The target is a BolA family transcriptional regulator from Gammaproteobacteria.

Target sequence: MALMSTERIAMIRERLNRAFAPDALEIIDESAKHAGHASAGGAGHFVVEIVSAAFADKNSIQRHRMIFAALDDIMHSEIHALSIKASTPGETGT

Starting nanobody, numbered sequentially along the chain: DVQLQASGGGSVQAGGSLRLSCVASQNIESFDYMGWYRQVPGSQRERVALIIFDNIIQAGSVEGRFTISRDNAKNSIYLQMNNLKPEDSAVYYCRAYSGYDYWGQGTQVTVSS

Predicted complex (target, then binder):
């Protein structure tokens, strides 16, 4: 419920902050939008929007692998699905 | 058939240093990432540090004290461990990931106060 959602967001935020020192980081728990599925099992669906210079010179596939690696110790237990939008500061126009 | 050989563990007093090595039987650039994990008896294995492309990810508990590095020519990763503390005592495991997990046999690190 809400307690698990808050805790999962905190776990994701801590790992991504540590790994990438992002200029911007938004994490949305979309598990409630998918709660009608019988396979929900306690793991959640998260959307991550992250801006970091660490992604410089990396293509989209490489950026996804970097983010999955940062979350690897919680991917099987806490995250059912992960949607990622990863960019550099230069790509965001900021 | 991937083989990972971890070495460099031992006994050291608090404040000391150790350098762990992990040699892979194949080109390490073929893995998505590699890293070091540790386990004390009765606990789950915890991530210490990993390296993916040019990015290093490490646990906060070892920040500033441990440094992971890679030598592609020697098919190896390393963990330089400085300012060791008794709570760093554990079996340290090398891991390689490429859609499948490969684990080394581990090397014991013992830090006495």
């Amino acid at each position: 419920m809400a307690l698990m959602s808050t805790e999962r967001i905190a776990m994701i935020r801590e790992r991504l902050n540590r790994a990438f020192a992002p200029d911007a980081l938004e994490i949305i728990d979309e598990s409630a939008k998918h709660a009608g599925h019988a396979s929900a099992g306690g793991a959640g669906h998260f959307v991550v929007e992250i801006v970091s210079a660490a992604f410089a010179d990396k293509n989209s596939i490489q950026r996804h692998r970097m983010i999955f690696a940062a979350l690897d110790d919680i991917m099987h237990s806490e995250i059912h699905a992960l949607s990622i939008k990863a960019s550099t500061p230069g790509e965001t126009g900021t | 058939d991937v083989q990972l050989q971890a070495s460099g563990g031992g006994s050291v007093q608090a404040g000391g240093s150790l350098r762990l090595s992990c040699v892979a039987s194949q080109n390490i650039e073929s893995f998505d990432y590699m890293g070091w994990y540790r386990q004390v008896p009765g606990s789950q294995r915890e991530r210490v540090a990993l390296i993916i492309f040019d990015n290093i990810i490490q646990a906060g508990s070892v920040e500033g004290r441990f440094t992971i590095s890679r030598d592609n020519a020697k098919n190896s990763i390393y963990l330089q461990m400085n300012n060791l503390k008794p709570e760093d005592s554990a079996v340290y495991y090398c891991r390689a990931y490429s859609g499948y997990d490969y684990w080394g046999q581990g090397t014991q690190v013992t830090v006495s106060s």

All structures and binding effects described here are computed predictions, not experimental measurements.

Round 1 changes S to N at position 98, in the nanobody's CDR3, and is predicted to impair binding. Neither residue keeps a steady hold on the target, so local contacts do not explain the result. Elsewhere, the nanobody's Y33 loses its hydrogen bond to target D72, and its I52 stops packing against target R65. The starting design remains the incumbent, the best design so far.

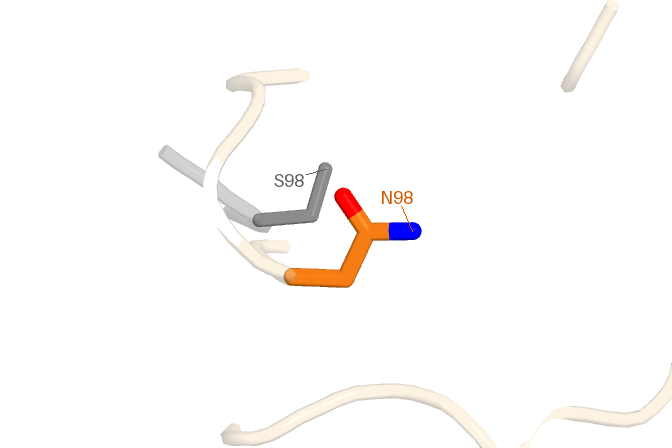
S to N at position 98, with no target residue near enough to draw; close-ups show the old side chain in gray, the new in orange and target residues in blue. Dashes in these pictures mark polar contacts in a single prediction; the discussion ignores those that don't recur across predictions.

In round 2, Y to W at position 33 (CDR1) and I to L at position 52 (CDR2) are together predicted to diminish binding sharply. In the incumbent, Y33 rests on target A69 and D72 and hydrogen-bonds to the latter, while I52 lies against target R65, M66 and A69. The variant has no reliable placement. The bulkier ring or the shifted branch point could be responsible, and both mutations are dropped.

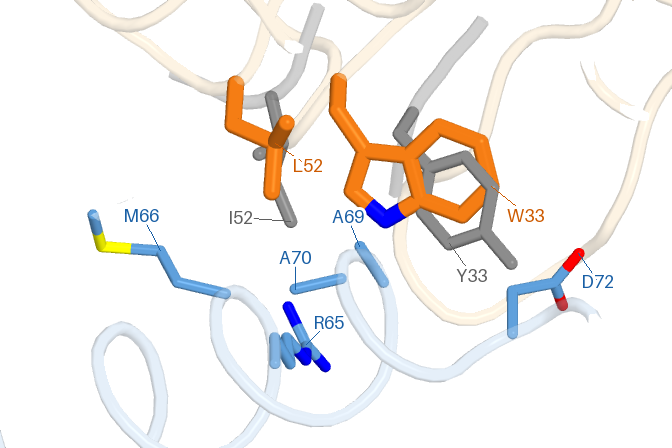
Y to W at position 33 and I to L at position 52, with target R65, M66, A69, A70 and D72.

Round 3 tests I to F at position 52 alone, which is predicted to impair binding. The ring keeps target M66 and A69 and reaches F20, but gives up R65, and the nanobody's Y33 again loses its hydrogen bond to target D72. The larger side chain may shift how the nanobody sits, so isoleucine stays.

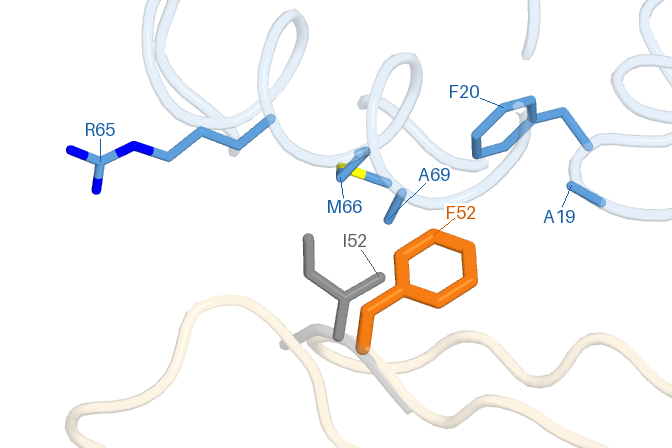
I to F at position 52, with target F20, R65, M66 and A69.

Round 4 pairs Y to M at position 33 with I to S at position 56, in CDR2. The pair is predicted to impair binding severely, and the complex cannot be modelled with confidence. Methionine lacks the hydroxyl that tyrosine offers target D72. I56 has no lasting target contact, but it may support its loop, so neither mutation can be singled out.

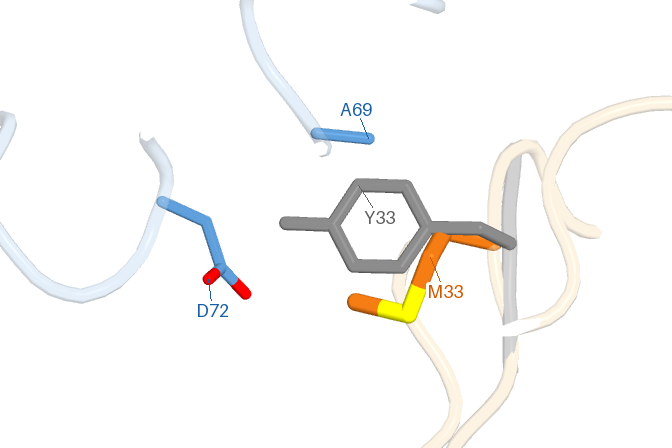
Y to M at position 33, overlaid on the incumbent's pose, with target A69 and D72.

Two CDR2 mutations make up round 5, D to Y at position 54 and I to Y at position 57, and they are predicted to diminish binding greatly. The first removes the charge that forms a salt bridge with target K58. The second puts a large ring where isoleucine fits against target A19 and A70. Crowding is plausible, but the variant yields no dependable pose in which to check it.

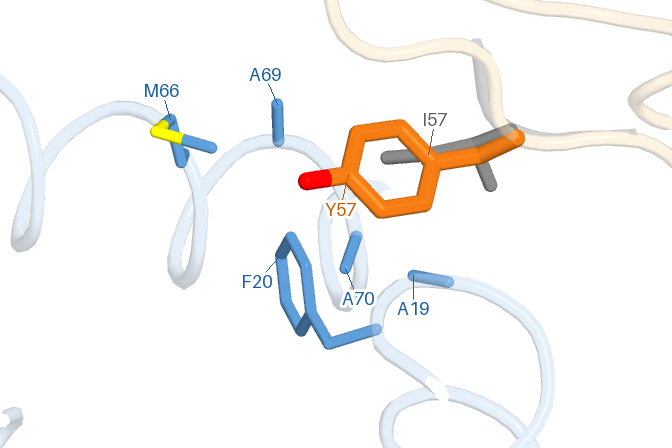
I to Y at position 57, overlaid on the incumbent's pose, with target A19, F20, M66, A69 and A70.

In round 6, I to K at position 52 is predicted to impair binding heavily, leaving the nanobody without a clear position on the target. Lysine brings a positive charge to the nonpolar surface of target M66 and A69, next to the already positive R65. The cost of burying that charge, along with repulsion, likely accounts for the loss.

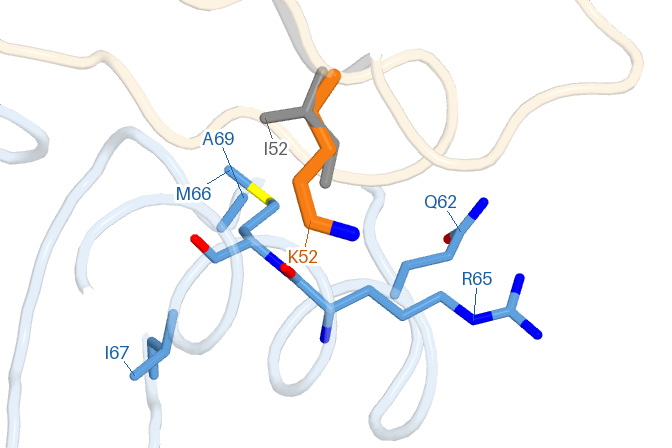
K replacing I at position 52, overlaid on the incumbent's pose, with target Q62, R65, M66 and A69.

Round 7 combines I to H at position 52 with F to G at position 53, and is predicted to diminish binding drastically. The incumbent's F53, also in CDR2, spreads over target K58, Q62, R65 and M66. Glycine removes that cover and histidine makes the neighboring position more polar. No trustworthy pose emerges, perhaps because both contacts with target M66 are disturbed at once.

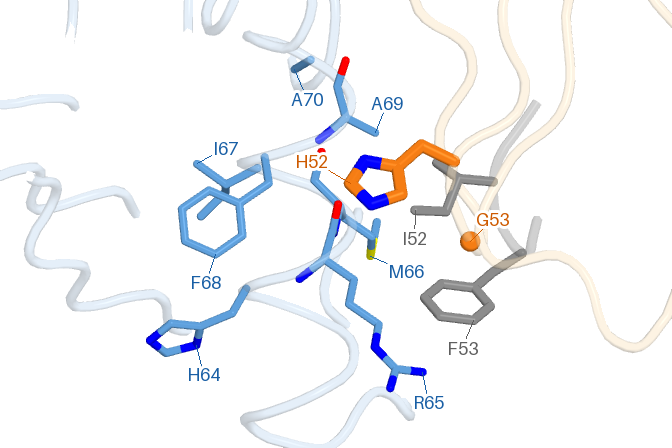
I to H at position 52 and F to G at position 53, overlaid on the incumbent's pose, with target R65, M66 and A69.

For round 8, the mutations are F to V at position 53 and D to E at position 54. They are predicted to impair binding by a wide margin, and the variant's placement is uncertain. Valine is hydrophobic but probably too short to span the surface that the ring covers. Glutamate preserves the charge facing target K58, though its extra length may also matter.

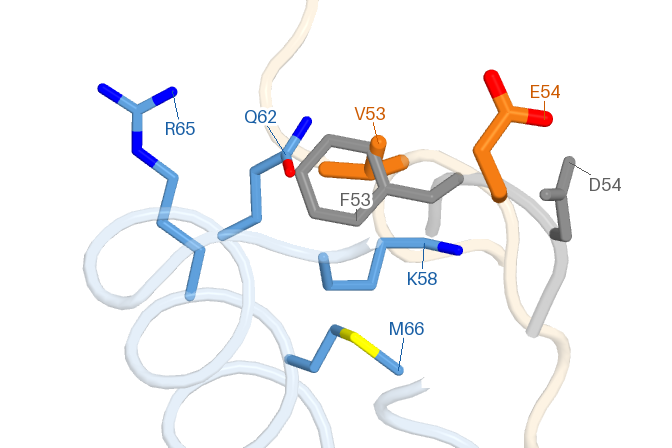
F to V at position 53 and D to E at position 54, overlaid on the incumbent's pose, with target K58, Q62, R65 and M66.

Round 9 takes I to T at position 52 together with D to E at position 54. This too is predicted to diminish binding greatly, with no settled pose. Threonine branches like isoleucine but is smaller and brings a hydroxyl toward target M66 and A69. Since the glutamate is never tested alone, its share of the loss is unknown.

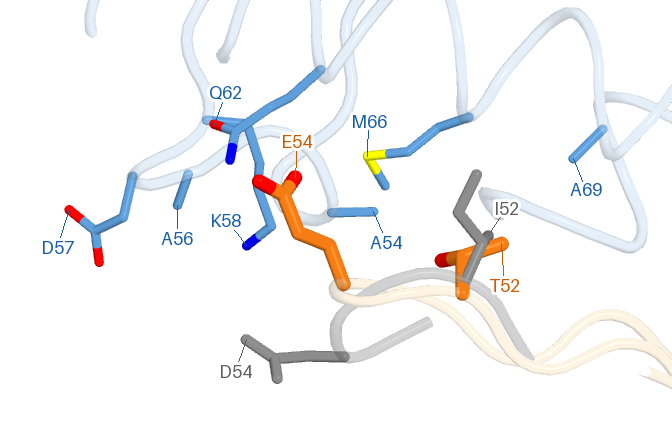
I to T at position 52 and D to E at position 54, overlaid on the incumbent's pose, with target K58, Q62, M66 and A69.

The single mutation of round 10, L to M at position 50 in CDR2, is predicted to impair binding. Leucine packs against target A69, whereas the methionine variant cannot be placed reliably. A longer, more flexible chain may fit poorly opposite this alanine.

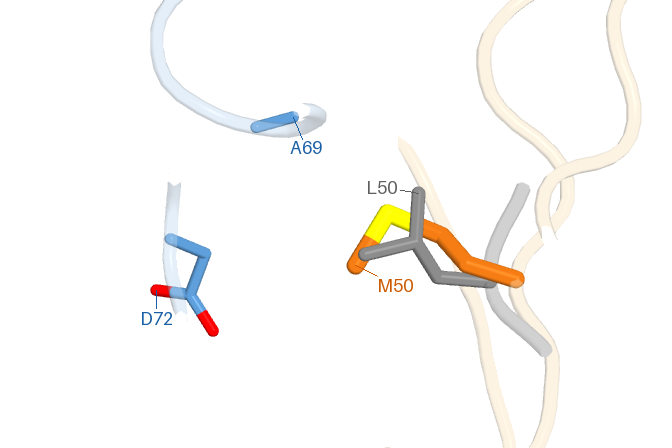
L to M at position 50, with target A69 and D72.

Round 11 introduces Y to K at position 33 and is predicted to diminish binding strongly. Lysine might in principle pair with target D72, but no convincing complex forms. The nanobody's R47 and R95 already make salt bridges to that aspartate, so another positive charge may be a poor exchange for tyrosine's packing. The starting design is still the incumbent.

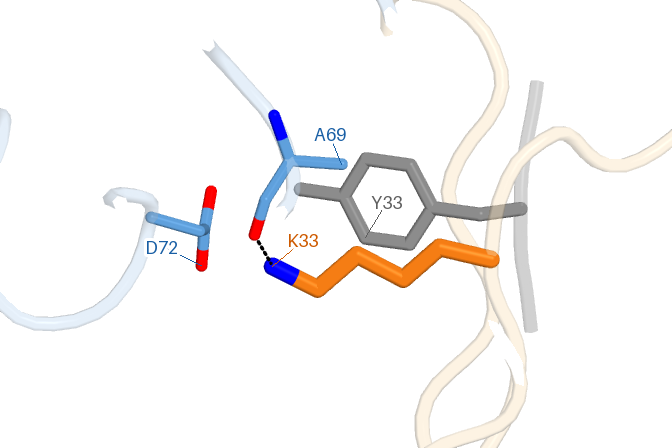
Y to K at position 33, with target A69 and D72.

In round 12, F to Y at position 53 and Q to Y at position 58, both in CDR2, are predicted to improve binding. Y53 retains packing on target K58, Q62 and M66, though not R65, and its hydroxyl may suit these partly polar surroundings. The nanobody's Y58 only grazes target R18, as the glutamine does. Its R47 loses a salt bridge to target D73, and its I52 leaves target A69. The contacts do not explain the gain or assign it to either tyrosine. Both pass into the new incumbent.

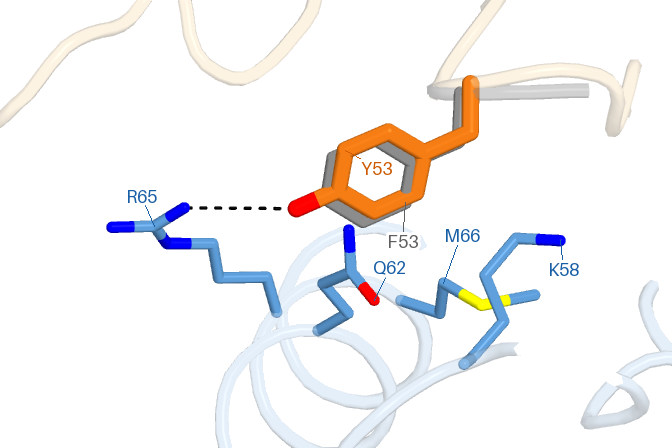
F to Y at position 53, with target K58, Q62, R65 and M66.

Round 13 makes L to I at position 50 and S to N at position 98, a combination predicted to impair binding. Isoleucine meets target A69 just as leucine does, and position 98 still has no stable partner. With contacts essentially unchanged, the cause is unclear, and neither mutation is kept.

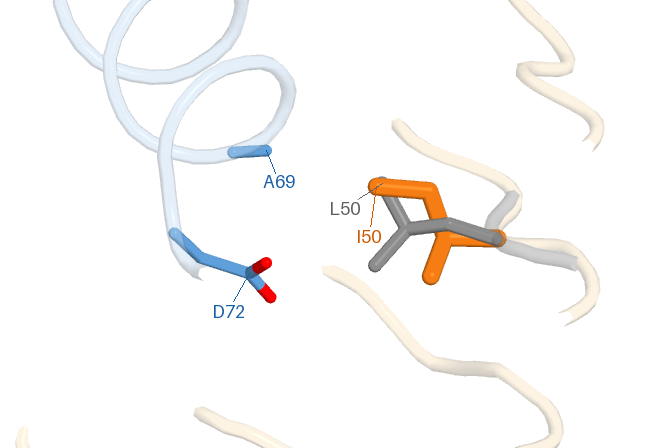
L to I at position 50, with target A69 and D72.

In round 14, I to V at position 57 is predicted to diminish binding. Valine, one carbon smaller, holds target A19 but no longer reaches A70. The nanobody's I52 trades target R65 for A69, its N55 leaves target M66, and its Y58 gains a backbone hydrogen bond with target R18. That bond apparently does not make up for the lost packing, and the incumbent stands.

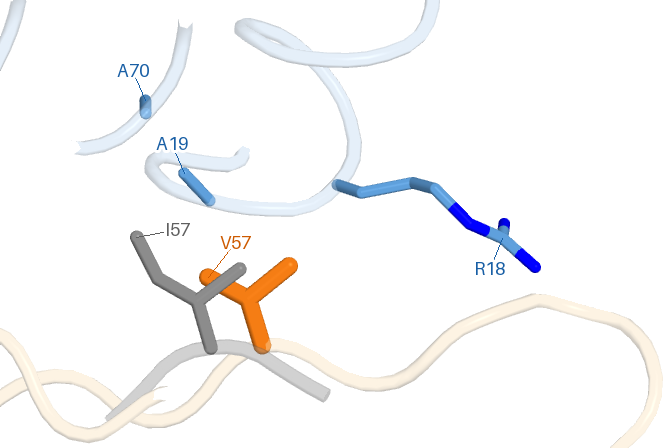
I to V at position 57, with target R18, A19 and A70.

Round 15 joins I to L at position 52 with Y to G at position 53, and is predicted to impair binding severely. In the incumbent, I52 touches target R65 and M66, and Y53 covers target K58, Q62 and M66. The variant's pose is unresolved. As in rounds 7 and 8, loss of the ring is a likely contributor, although the accompanying mutation prevents a firm attribution.

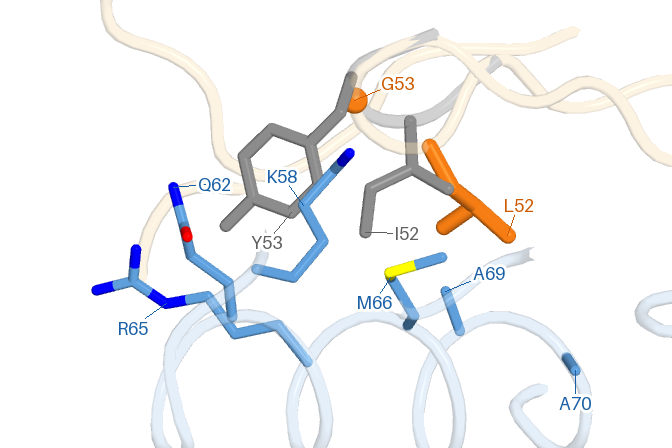
I to L at position 52 and Y to G at position 53, overlaid on the incumbent's pose, with target K58, Q62, R65, M66 and A69.

Round 16 brings Y to S at position 33 and L to V at position 50, which together are predicted to boost binding. Both original residues pack on target A69, whereas S33 merely brushes it and V50 makes no consistent contact. Elsewhere, the nanobody's Y37 now packs on target D72, its R47 regains the salt bridge to target D73, and its I52 reaches target F20. Lost are the packing of I52 on target R65, that of N55 on target M66, and the salt bridge from D54 to target K58. The smaller pair may let the nanobody settle differently over the helix bearing A69, which the long or bulky replacements at these positions would not allow. Both mutations are carried forward.

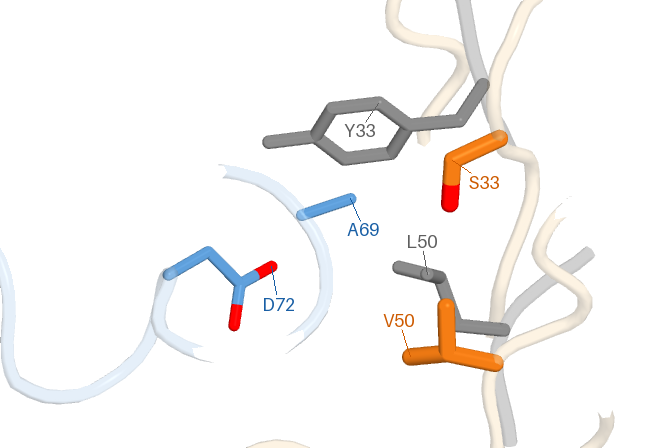
Y to S at position 33 and L to V at position 50, with target A69 and D72.

Round 17 returns to S to N at position 98, and here it is predicted to improve binding. In this incumbent, position 98 has a backbone hydrogen bond with target R65, present with either side chain, so no new contact explains the gain. The contrast with rounds 1 and 13 suggests that asparagine helps only once this part of CDR3 engages the target. N98 joins the incumbent.

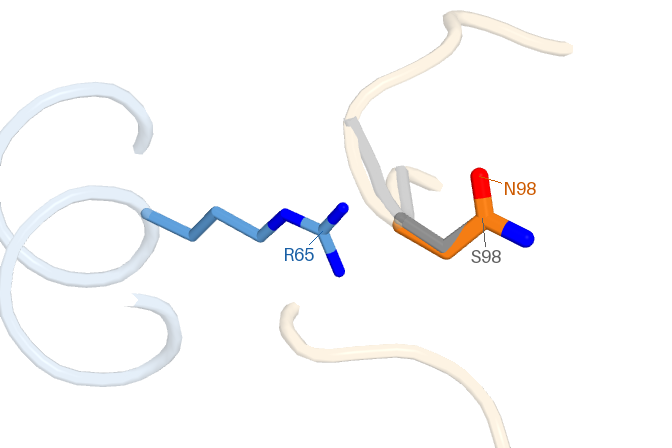
S to N at position 98, with target R65.

In round 18, I to V at position 52 and Y to I at position 53 are predicted to diminish binding sharply. The incumbent's I52 now packs on target F20, M66, A69 and A70, while its Y53 lies on target K58 and M66 and hydrogen-bonds to Q62. Valine offers less nonpolar surface, and isoleucine has neither ring nor hydroxyl. The variant has no credible pose and is set aside.

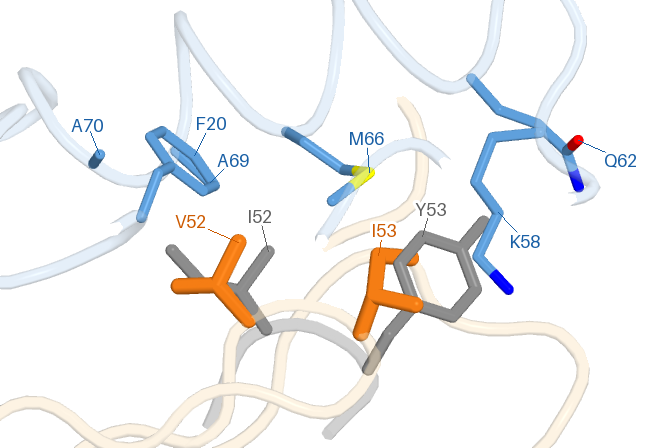
I to V at position 52 and Y to I at position 53, overlaid on the incumbent's pose, with target F20, K58, Q62, M66, A69 and A70.

The best design overall comes from round 17 and carries S33, V50, Y53, Y58 and N98. It is predicted to improve binding greatly over the start, and its interface is modelled with confidence.

Final nanobody: DVQLQASGGGSVQAGGSLRLSCVASQNIESFDSMGWYRQVPGSQRERVAVIIYDNIIYAGSVEGRFTISRDNAKNSIYLQMNNLKPEDSAVYYCRAYNGYDYWGQGTQVTVSS

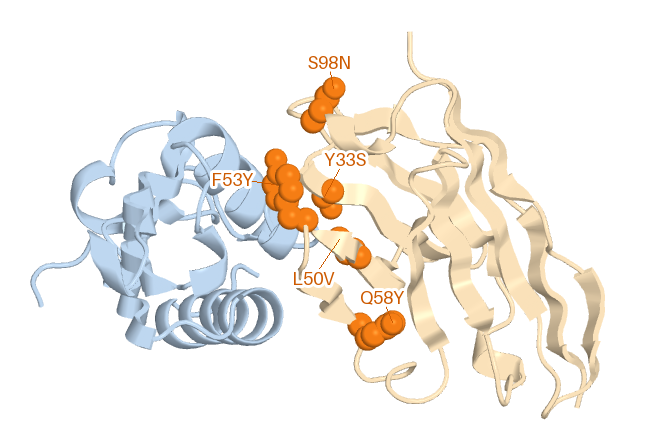
The final complex, with the target in pale blue, the nanobody in pale orange and the side chains that differ from the start as orange spheres.

The predictions favor a binder that covers the target's nonpolar helical patch of A19, F20, M66, A69 and A70 with closely fitting aliphatic side chains, here isoleucines at positions 52 and 57, with N55 also resting on target F20. Position 53 appears to need an aromatic ring over target K58 and M66, and tyrosine there can also hydrogen-bond to target Q62. Small residues are favored as a pair at positions 33 and 50, and asparagine at position 98 only in that setting.

Around the patch, the favored design matches the target's charges. Its R47 forms salt bridges with target D72 and D73 and hydrogen-bonds to the backbone of A69 and A70, while its R95 and Y37 also engage D72. Target R65 is met by the nanobody's D32, Y97 and N98, and target R18 by its E63 and Y58. The predictions argue against added bulk or charge at position 52, a shorter side chain at 57, lysine at 33, methionine at 50, and combinations that remove the ring at 53.